Side-chain changes in a minibinder against a four-helix bundle protein from Bacteroidota

The site on this four-helix bundle protein from Bacteroidota poses a mixed chemical problem. Aromatic and aliphatic side chains lie beside lysines, arginines and a loop with exposed backbone, so a binder must cover nonpolar surface while accommodating the polar groups around it. The starting design, a helical minibinder of 89 residues, meets the site with its second and third helices. All structures and outcomes are computed, not measured, with each effect inferred by comparing predicted interfaces.

Target sequence: MKMSNADFNEQLRRRTKDFALKVIFLSNDLPRIESAKILARQLVRSATSVAANFRSACRGRSKAEFFSKICIVVEEADETQFWLEMLQDSNIVTDERISQLHNEISQILAITTTIKHKIQSQQ

Starting binder sequence: MTLTERVQARLDIAIDIALERDLTELAALRFMVNQYDHLMDRVKEFERAGELGKAEKARADAEEFGEEIVKLLDEFIASVRETKRRLGL

Computed backbone of the complex, before any changes:
Amino acid sequence: MKMSNADFNEQLRRRTKDFALKVIFLSNDLPRIESAKILARQLVRSATSVAANFRSACRGRSKAEFFSKICIVVEEADETQFWLEMLQDSNIVTDERISQLHNEISQILAITTTIKHKIQSQQ
Amino acid sequence: MTLTERVQARLDIAIDIALERDLTELAALRFMVNQYDHLMDRVKEFERAGELGKAEKARADAEEFGEEIVKLLDEFIASVRETKRRLGL
């Protein structure tokens, strides 16, 4: 039996929520230093915003509303990717979790950027 | 490392990159199709509620998006078929 499109989107919504939860868990494990606290605050805000706006995009009332929410997801995903790179490049996080999270947000960013560009190409 | 091993390693990388691109594009298109389905569900909701003016506007929006998605899916299918033809698959 073919997986329905609804099943695919539910998987994708779950992925974005799970990503945000993993970011929260990572943030709780960071060393208690000021730079880590500041970066964690920024990372958690943007990562949860990705999940929330992705969910909102799925509920868009029009093509225009859907596109608007996708654009927000792209911006927040790009920012999230940057904060993960900051944690990695500063050596605040050195274990494999940082690369795993970076890979996941990069995939989310690629998918949502592709949606954005495809809609723009039709205008 | 032999020349043959160097050649194969680079081919493996190229194949992985190509597959990731096609999977990402398909994921994007599937998500857009789901959004089209959602918009059509809203049209039906307006019709059931007797809000025929809203239903007509929502249908025009949804069908325009649906036609764009059909074109994009046709382009994707053509691209995949051309790749298979070149590879003899």

Each trial mutates the best design so far, called the reference, and is compared with it. The starting design is the first reference.

Trial 1 makes Lys57Val in the binder's third helix, where the lysine has no lasting contact with the target. If this mutation is introduced, binding is predicted to stay about the same. Valine makes no steady contact either, which probably explains the indifference, and the mutation is not kept.

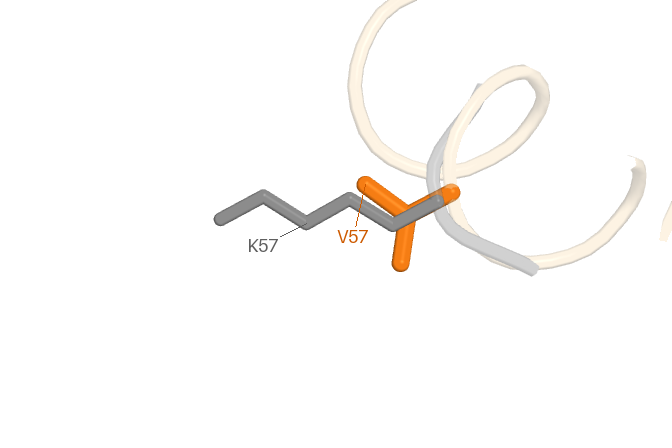
Lys57Val, with the old side chain in gray and the new in orange; target residues, blue in these close-ups, are too distant to appear here. Throughout, dashed lines are the polar contacts of just the one model drawn; only those that persist from model to model count as bonds in the text.

Trial 2 tests Asp61His in the third helix. The aspartate rests against target Ser62 and hydrogen-bonds to the backbone of target Lys63. The variant is predicted to fall far short of the reference. No reliable bound structure emerges, perhaps because the bulkier imidazole cannot replace a compact carboxylate as a backbone partner.

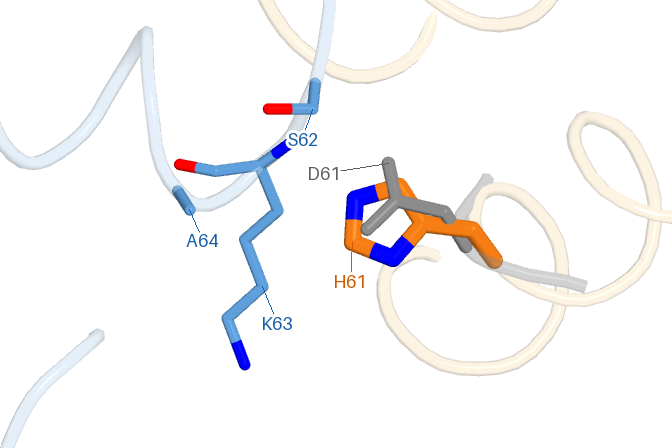
Asp61His laid onto the reference pose, beside target Ser62, Lys63 and Ala64.

Trial 3 introduces Glu25Gly in the second helix, removing a side chain that lies along target Lys118 and forms a salt bridge with it. The variant loses much of its predicted affinity and cannot be placed on the target with confidence. Glycine offers no side-chain contact and tends to destabilize helices, and either could contribute.

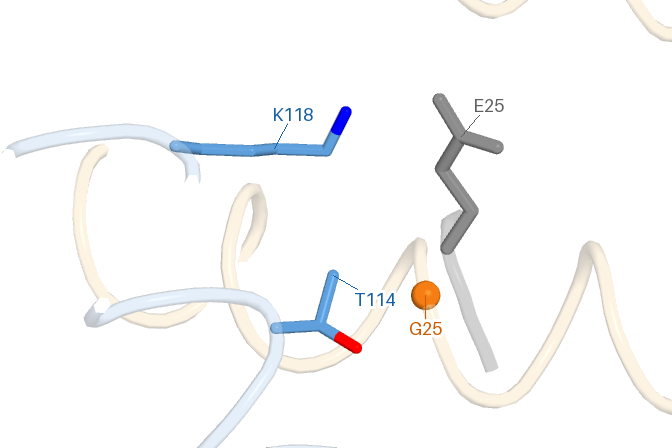
Glu25Gly laid onto the reference pose, near target Thr114 and Lys118.

Trial 4 makes Leu72Lys in the third helix, where leucine touches target Lys118 and Gln122. With this mutation, binding is predicted to improve greatly. Lysine keeps both contacts and adds a hydrogen bond to target Ser121, suggesting that in this setting its long chain stands in for leucine while its amine reaches a polar partner. The variant becomes the reference.

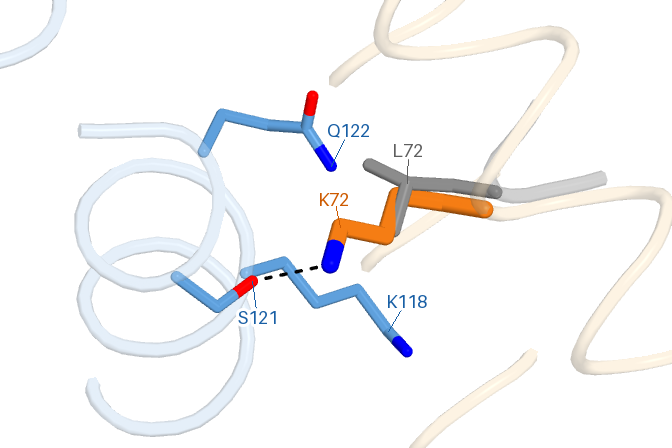
Leu72Lys with target Lys118, Ser121 and Gln122.

Trial 5 tests Phe31Val in the second helix. The ring sits among target Asn9, Phe54, Cys58, Phe66, Ile70 and Ile115. In the prediction, the binder underperforms the reference. Valine retains Phe54, Phe66 and Ile115, and the backbone of binder Arg30 gains a hydrogen bond to target Asn9. With the present neighbors, the smaller side chain may leave this hydrophobic pocket underfilled.

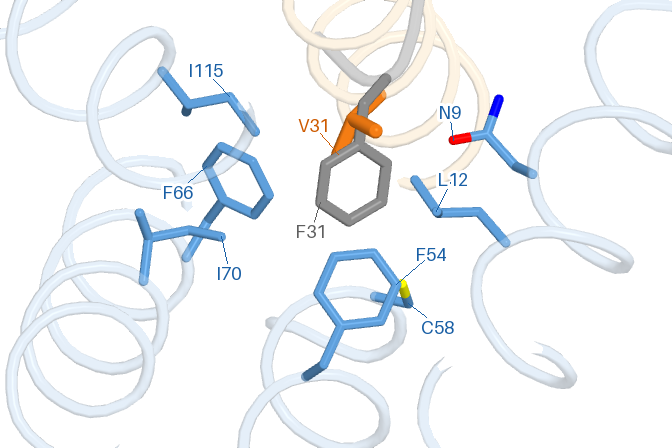
Phe31Val amid target Asn9, Phe54, Cys58, Phe66, Ile70 and Ile115.

Trial 6 introduces Phe65Ile in the third helix, replacing a ring that lies against target Lys63, Phe66 and Ile119. Predicted affinity drops sharply, and the model finds no dependable pose. Isoleucine is also hydrophobic, so the reach and flat face of the ring probably matter.

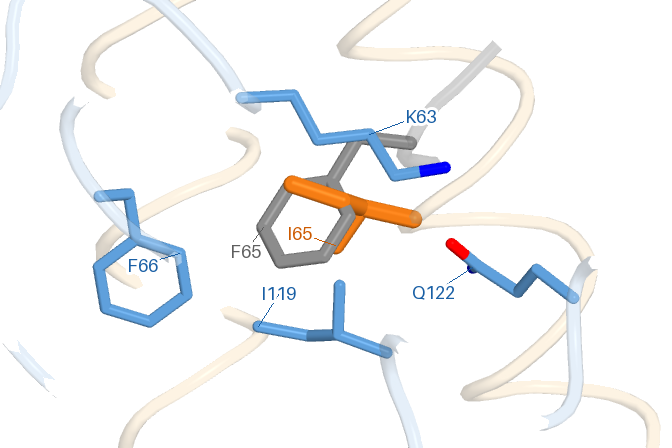
Phe65Ile near target Lys63, Phe66, Ile119 and Gln122.

Trial 7 makes Lys72Ser, shortening the binder residue that contacts target Lys118, Ser121 and Gln122. If serine is introduced, binding is expected to weaken greatly. It only grazes Lys118 and Gln122. Elsewhere, binder Arg30 loses a hydrogen bond to target Asn5, which binder Val33 now touches. Position 72 appears to need length, which both leucine and lysine supply.

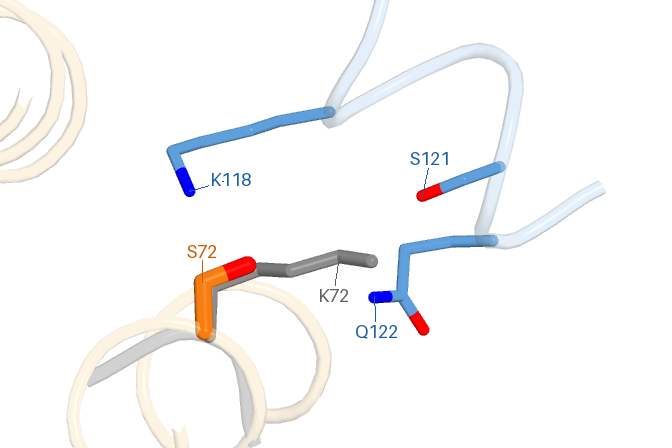
Lys72Ser with target Lys118, Ser121 and Gln122.

Trial 8 combines Arg42Tyr and Phe65Gln. The arginine, in the second helix, leans on target Arg61, while the phenylalanine covers target Lys63, Phe66 and Ile119. The binder is predicted to perform far below the reference, and no trustworthy complex results. Losing the ring again is a plausible cause, but the two mutations cannot be separated.

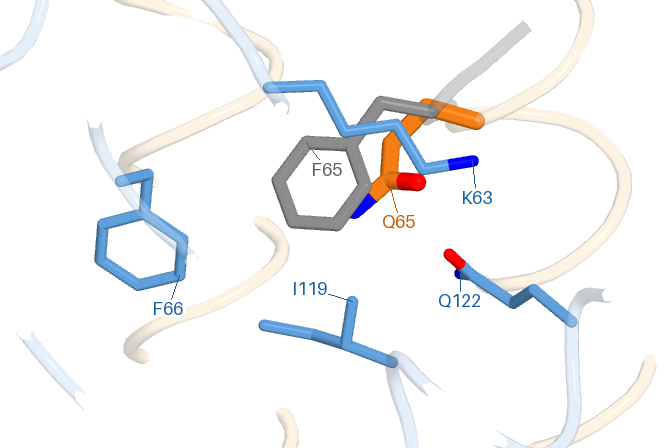
Phe65Gln near target Lys63, Phe66, Ile119 and Gln122.

Trial 9 pairs Met32Gln with Gln35Tyr in the second helix. Methionine contacts target Ile115 and Lys118, and glutamine touches target Phe66 and hydrogen-bonds to the backbone of target Gly60. The variant suffers a large loss of predicted affinity. Gln32 keeps only Ile115. Tyr35 touches Phe66 and bonds to the backbone of target Gly60 and Ser62, but binder Leu39 and Asp61 lose packing against that loop. The tyrosine may displace the loop, or a polar residue at 32 may suit Ile115 poorly.

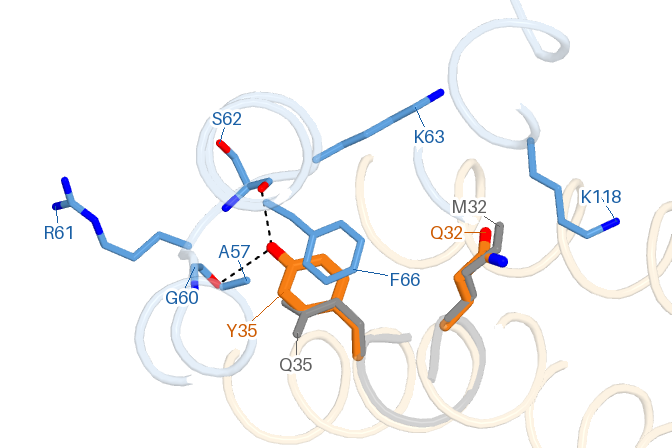
Gln35Tyr and Met32Gln with target Gly60, Arg61, Ser62, Phe66 and Lys118.

Trial 10 makes Gln35Phe alone, replacing the same glutamine beside target Gly60 and Phe66. With this mutation, binding is predicted to improve. The ring nestles against target Cys58, Gly60, Ser62 and Phe66, and this broader packing seems to outweigh the lost hydrogen bond and the separation of binder Leu39 from target Arg61. The new reference carries Phe35 and Lys72.

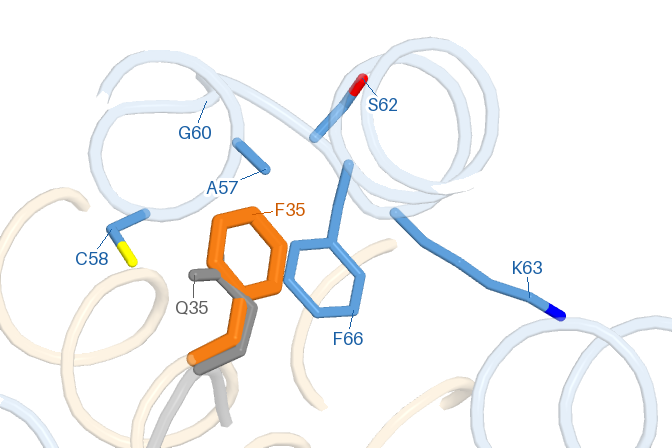
Gln35Phe with target Cys58, Gly60, Ser62 and Phe66.

Trial 11 tests Lys44Arg at a second-helix position with no persistent target contact. The binder is predicted to perform like the reference. Arginine preserves the charge and likewise stays clear of the target, so little change is unsurprising, and the mutation is not kept.

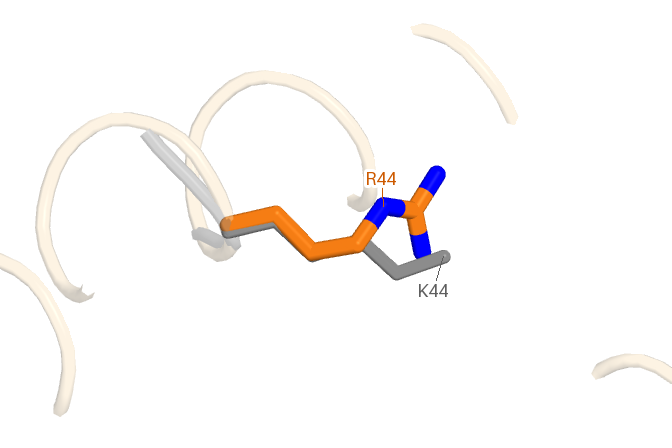
Lys44Arg, with no target residue near enough to be drawn.

Trial 12 combines Leu11Asn, in the first helix, with Phe31Val. Leucine touches target Asn5, and the ring now contacts target Asn9, Phe54, Cys58 and Ile115. The variant loses predicted affinity. Asn11 has no steady partner, while Val31 meets target Phe8, Asn9, Phe54, Phe66 and Ile115. Binder Asn34 gains hydrogen bonds to the backbone of target Asn5 and Ala6, but binder Ile15 and Arg30 lose contacts with target Lys2 and Ser4. Loosening at the target's amino terminus may be responsible, though neither mutation can be singled out.

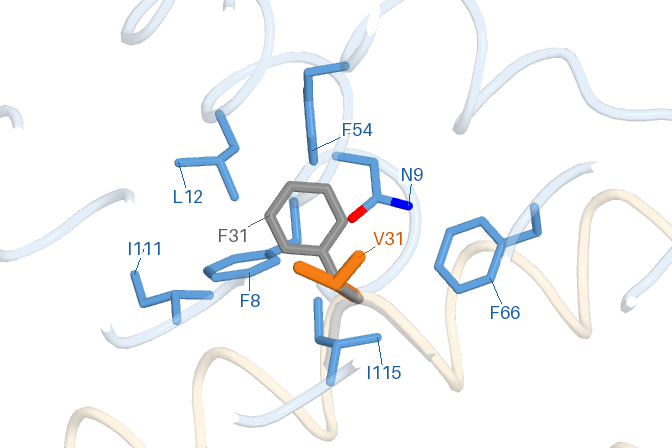
Phe31Val with target Phe8, Asn9, Phe54, Phe66 and Ile115.

Trial 13 pairs Leu11Asn with Glu20Pro. The leucine lies against target Asn5, and the glutamate, early in the second helix, has no regular contact. If both are introduced, binding is expected to stay about the same. Asn11 hydrogen-bonds to target Asn5, perhaps compensating for the lost packing, and Pro20 stays off the target. Neither is kept.

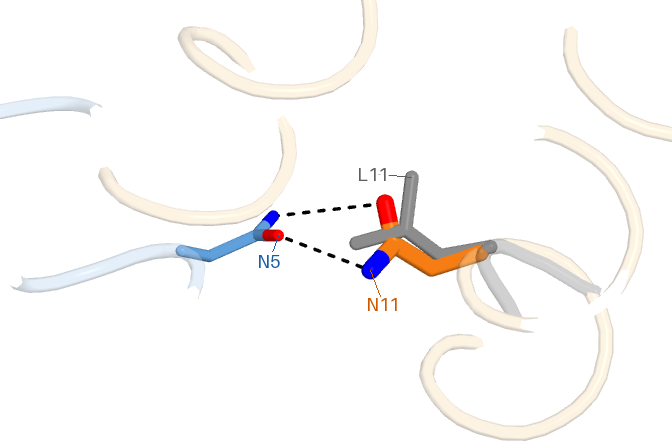
Leu11Asn beside target Asn5.

Trial 14 combines Leu29Asp and His38Tyr in the second helix. Leucine rests on target Lys118, while histidine touches target Arg59 and hydrogen-bonds to the backbone of target Gly60. The binder falls far behind the reference in the prediction. Asp29 forms a salt bridge with Lys118, Tyr38 bonds to the backbone of Arg59 instead of Gly60, and binder Ile15 and Arg30 again lose their amino-terminal partners on the target. The new polar contacts apparently do not repay what is given up, but each mutation's share is unknown.

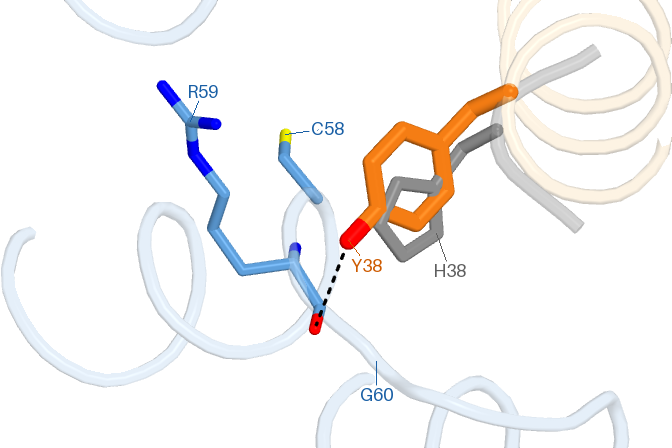
His38Tyr with target Cys58, Arg59 and Gly60.

Trial 15 makes Phe31Leu and Phe35Glu. The first ring contacts target Asn9, Phe54, Cys58 and Ile115, and the second target Cys58, Gly60, Ser62 and Phe66. The variant loses a great deal of predicted affinity, and its placement is uncertain. Removing both rings while putting a charge beside target Phe66 probably disrupts the hydrophobic center of the interface.

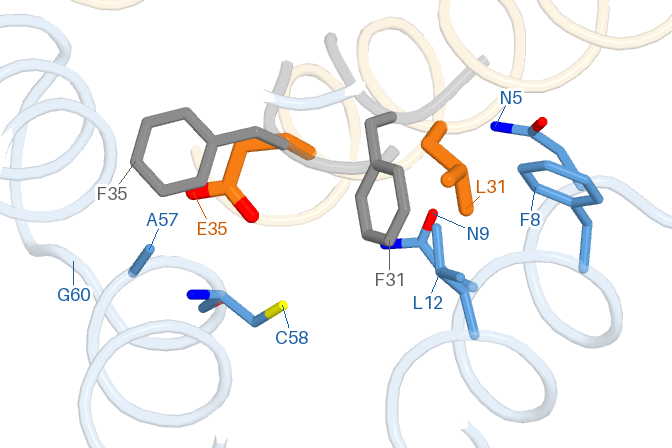
Phe31Leu and Phe35Glu laid onto the reference pose, near target Phe8, Asn9, Cys58 and Gly60.

Trial 16 makes Leu11Asn alone, again replacing the contact with target Asn5. With this mutation, binding is predicted to weaken greatly. Asn11 finds no stable partner. Binder Asp37 gains a hydrogen bond to target Asn5, but binder Ile15, Glu25 and Ala27 lose packing with target Lys2, Lys118 and Phe8, respectively. The binder may shift as a whole, although the contacts do not explain why the same mutation is tolerated alongside Glu20Pro.

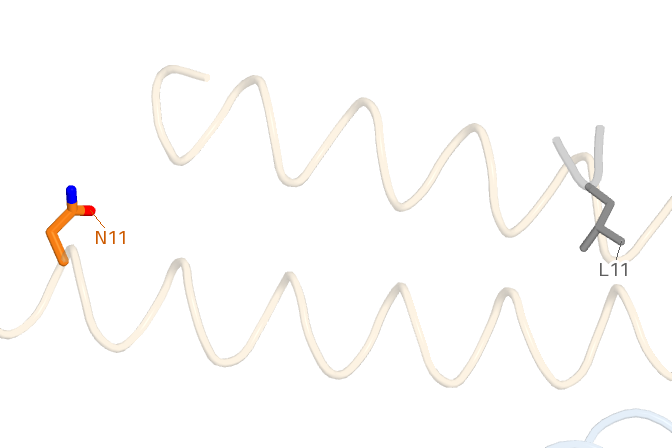
Leu11Asn with the earlier binder laid onto the new pose and no target residue close enough to be drawn.

Trial 17 combines Phe31Val with Lys72Leu. The ring contacts target Asn9, Phe54, Cys58 and Ile115, while the lysine now touches only target Lys118. The binder is predicted to outperform the reference. Val31 meets target Phe54, Phe66 and Ile115, Leu72 spans target Lys118 and Gln122, and binder Arg30 loses its hydrogen bond to the backbone of target Ser4. Both residues fared worse in earlier comparisons, so context seems to matter. Lys72 had already lost its bond to target Ser121, and Phe35 may cover surface that valine leaves open, although trial 12 shows that this does not guarantee a gain. Both mutations are carried forward, with neither credited alone.

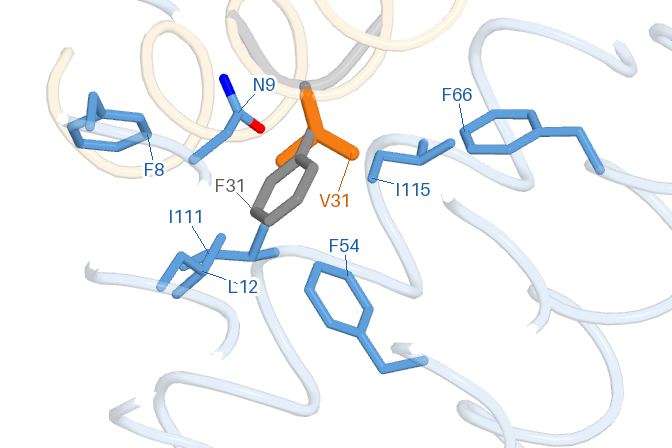
Phe31Val among target Phe8, Asn9, Phe54, Phe66 and Ile115.

Trial 18 pairs Glu25Asp with Arg42Asn, changing the residues that form a salt bridge with target Lys118 and lean on target Arg61. The variant roughly keeps its predicted affinity. Asp25 still touches Lys118 without the salt bridge, Asn42 only brushes target Gly60 and Arg61, and binder Leu39 regains Arg61. This suggests that glycine's effect at 25 involved more than a lost salt bridge. The reference stands.

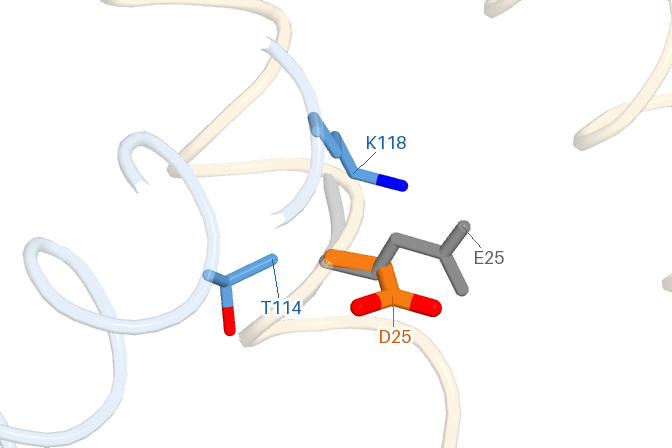
Glu25Asp near target Thr114 and Lys118.

Trial 19 combines Lys57Ala and Glu68Met in the third helix. The lysine has no steady contact, whereas the glutamate forms a salt bridge with target Lys63 and touches target Gln122. If both are introduced, binding is predicted to weaken. Ala57 remains off the target, and Met68 lies against target Ile119 and Gln122. Binder Val31 gains contacts with target Phe8 and Asn9 as binder Arg30 loses some with Asn5 and Asn9. The missing salt bridge is the likeliest cause, though it is not isolated.

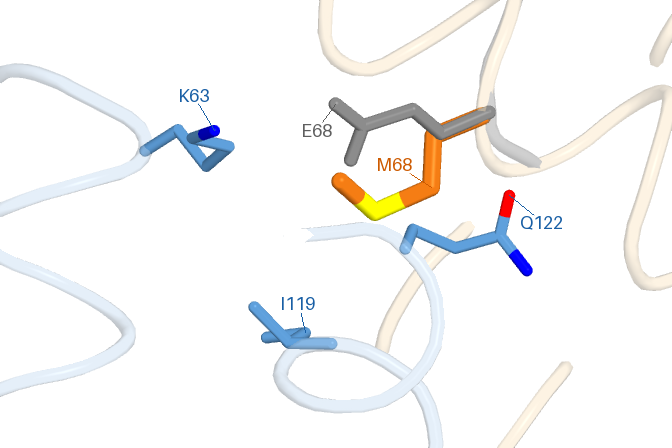
Glu68Met with target Lys63, Ile119 and Gln122.

The best design overall comes from trial 17. With Leu72 restored, it differs from the start only by Phe31Val and Gln35Phe. It is predicted to bind far better than the starting design, through a confidently modelled interface.

Final binder sequence: MTLTERVQARLDIAIDIALERDLTELAALRVMVNFYDHLMDRVKEFERAGELGKAEKARADAEEFGEEIVKLLDEFIASVRETKRRLGL

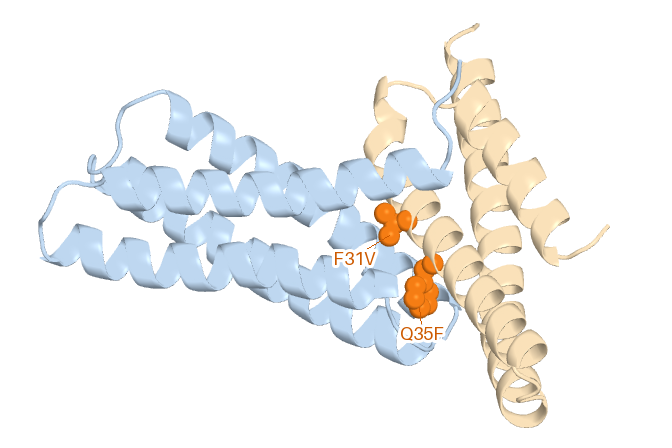
The final complex, with the target in pale blue, the binder in pale orange and the side chains that differ from the start as orange spheres.

The predictions favor a hydrophobic center built around target Phe54, Phe66, Ile115 and Ile119. The binder supplies it with phenylalanines at 35 and 65, methionine at 32 and a nonpolar residue at 31, where valine is favored only in the company of Phe35 and Leu72. Around that center, the preferred design keeps Asp61 and His38 on the backbone of the target's loop, Glu68 paired with target Lys63, and Leu11 beside target Asn5. Near target Lys118, the predictions favor an acidic side chain at 25, leucine at 29 and a long side chain at 72, either leucine or lysine depending on context. Positions 44 and 57 contribute no steady contact. The changes to avoid, on these predictions, are glycine at 25, histidine at 61, serine at 72 and loss of the ring at 65, along with trading established packing for a new salt bridge or hydrogen bond on the assumption that it must help.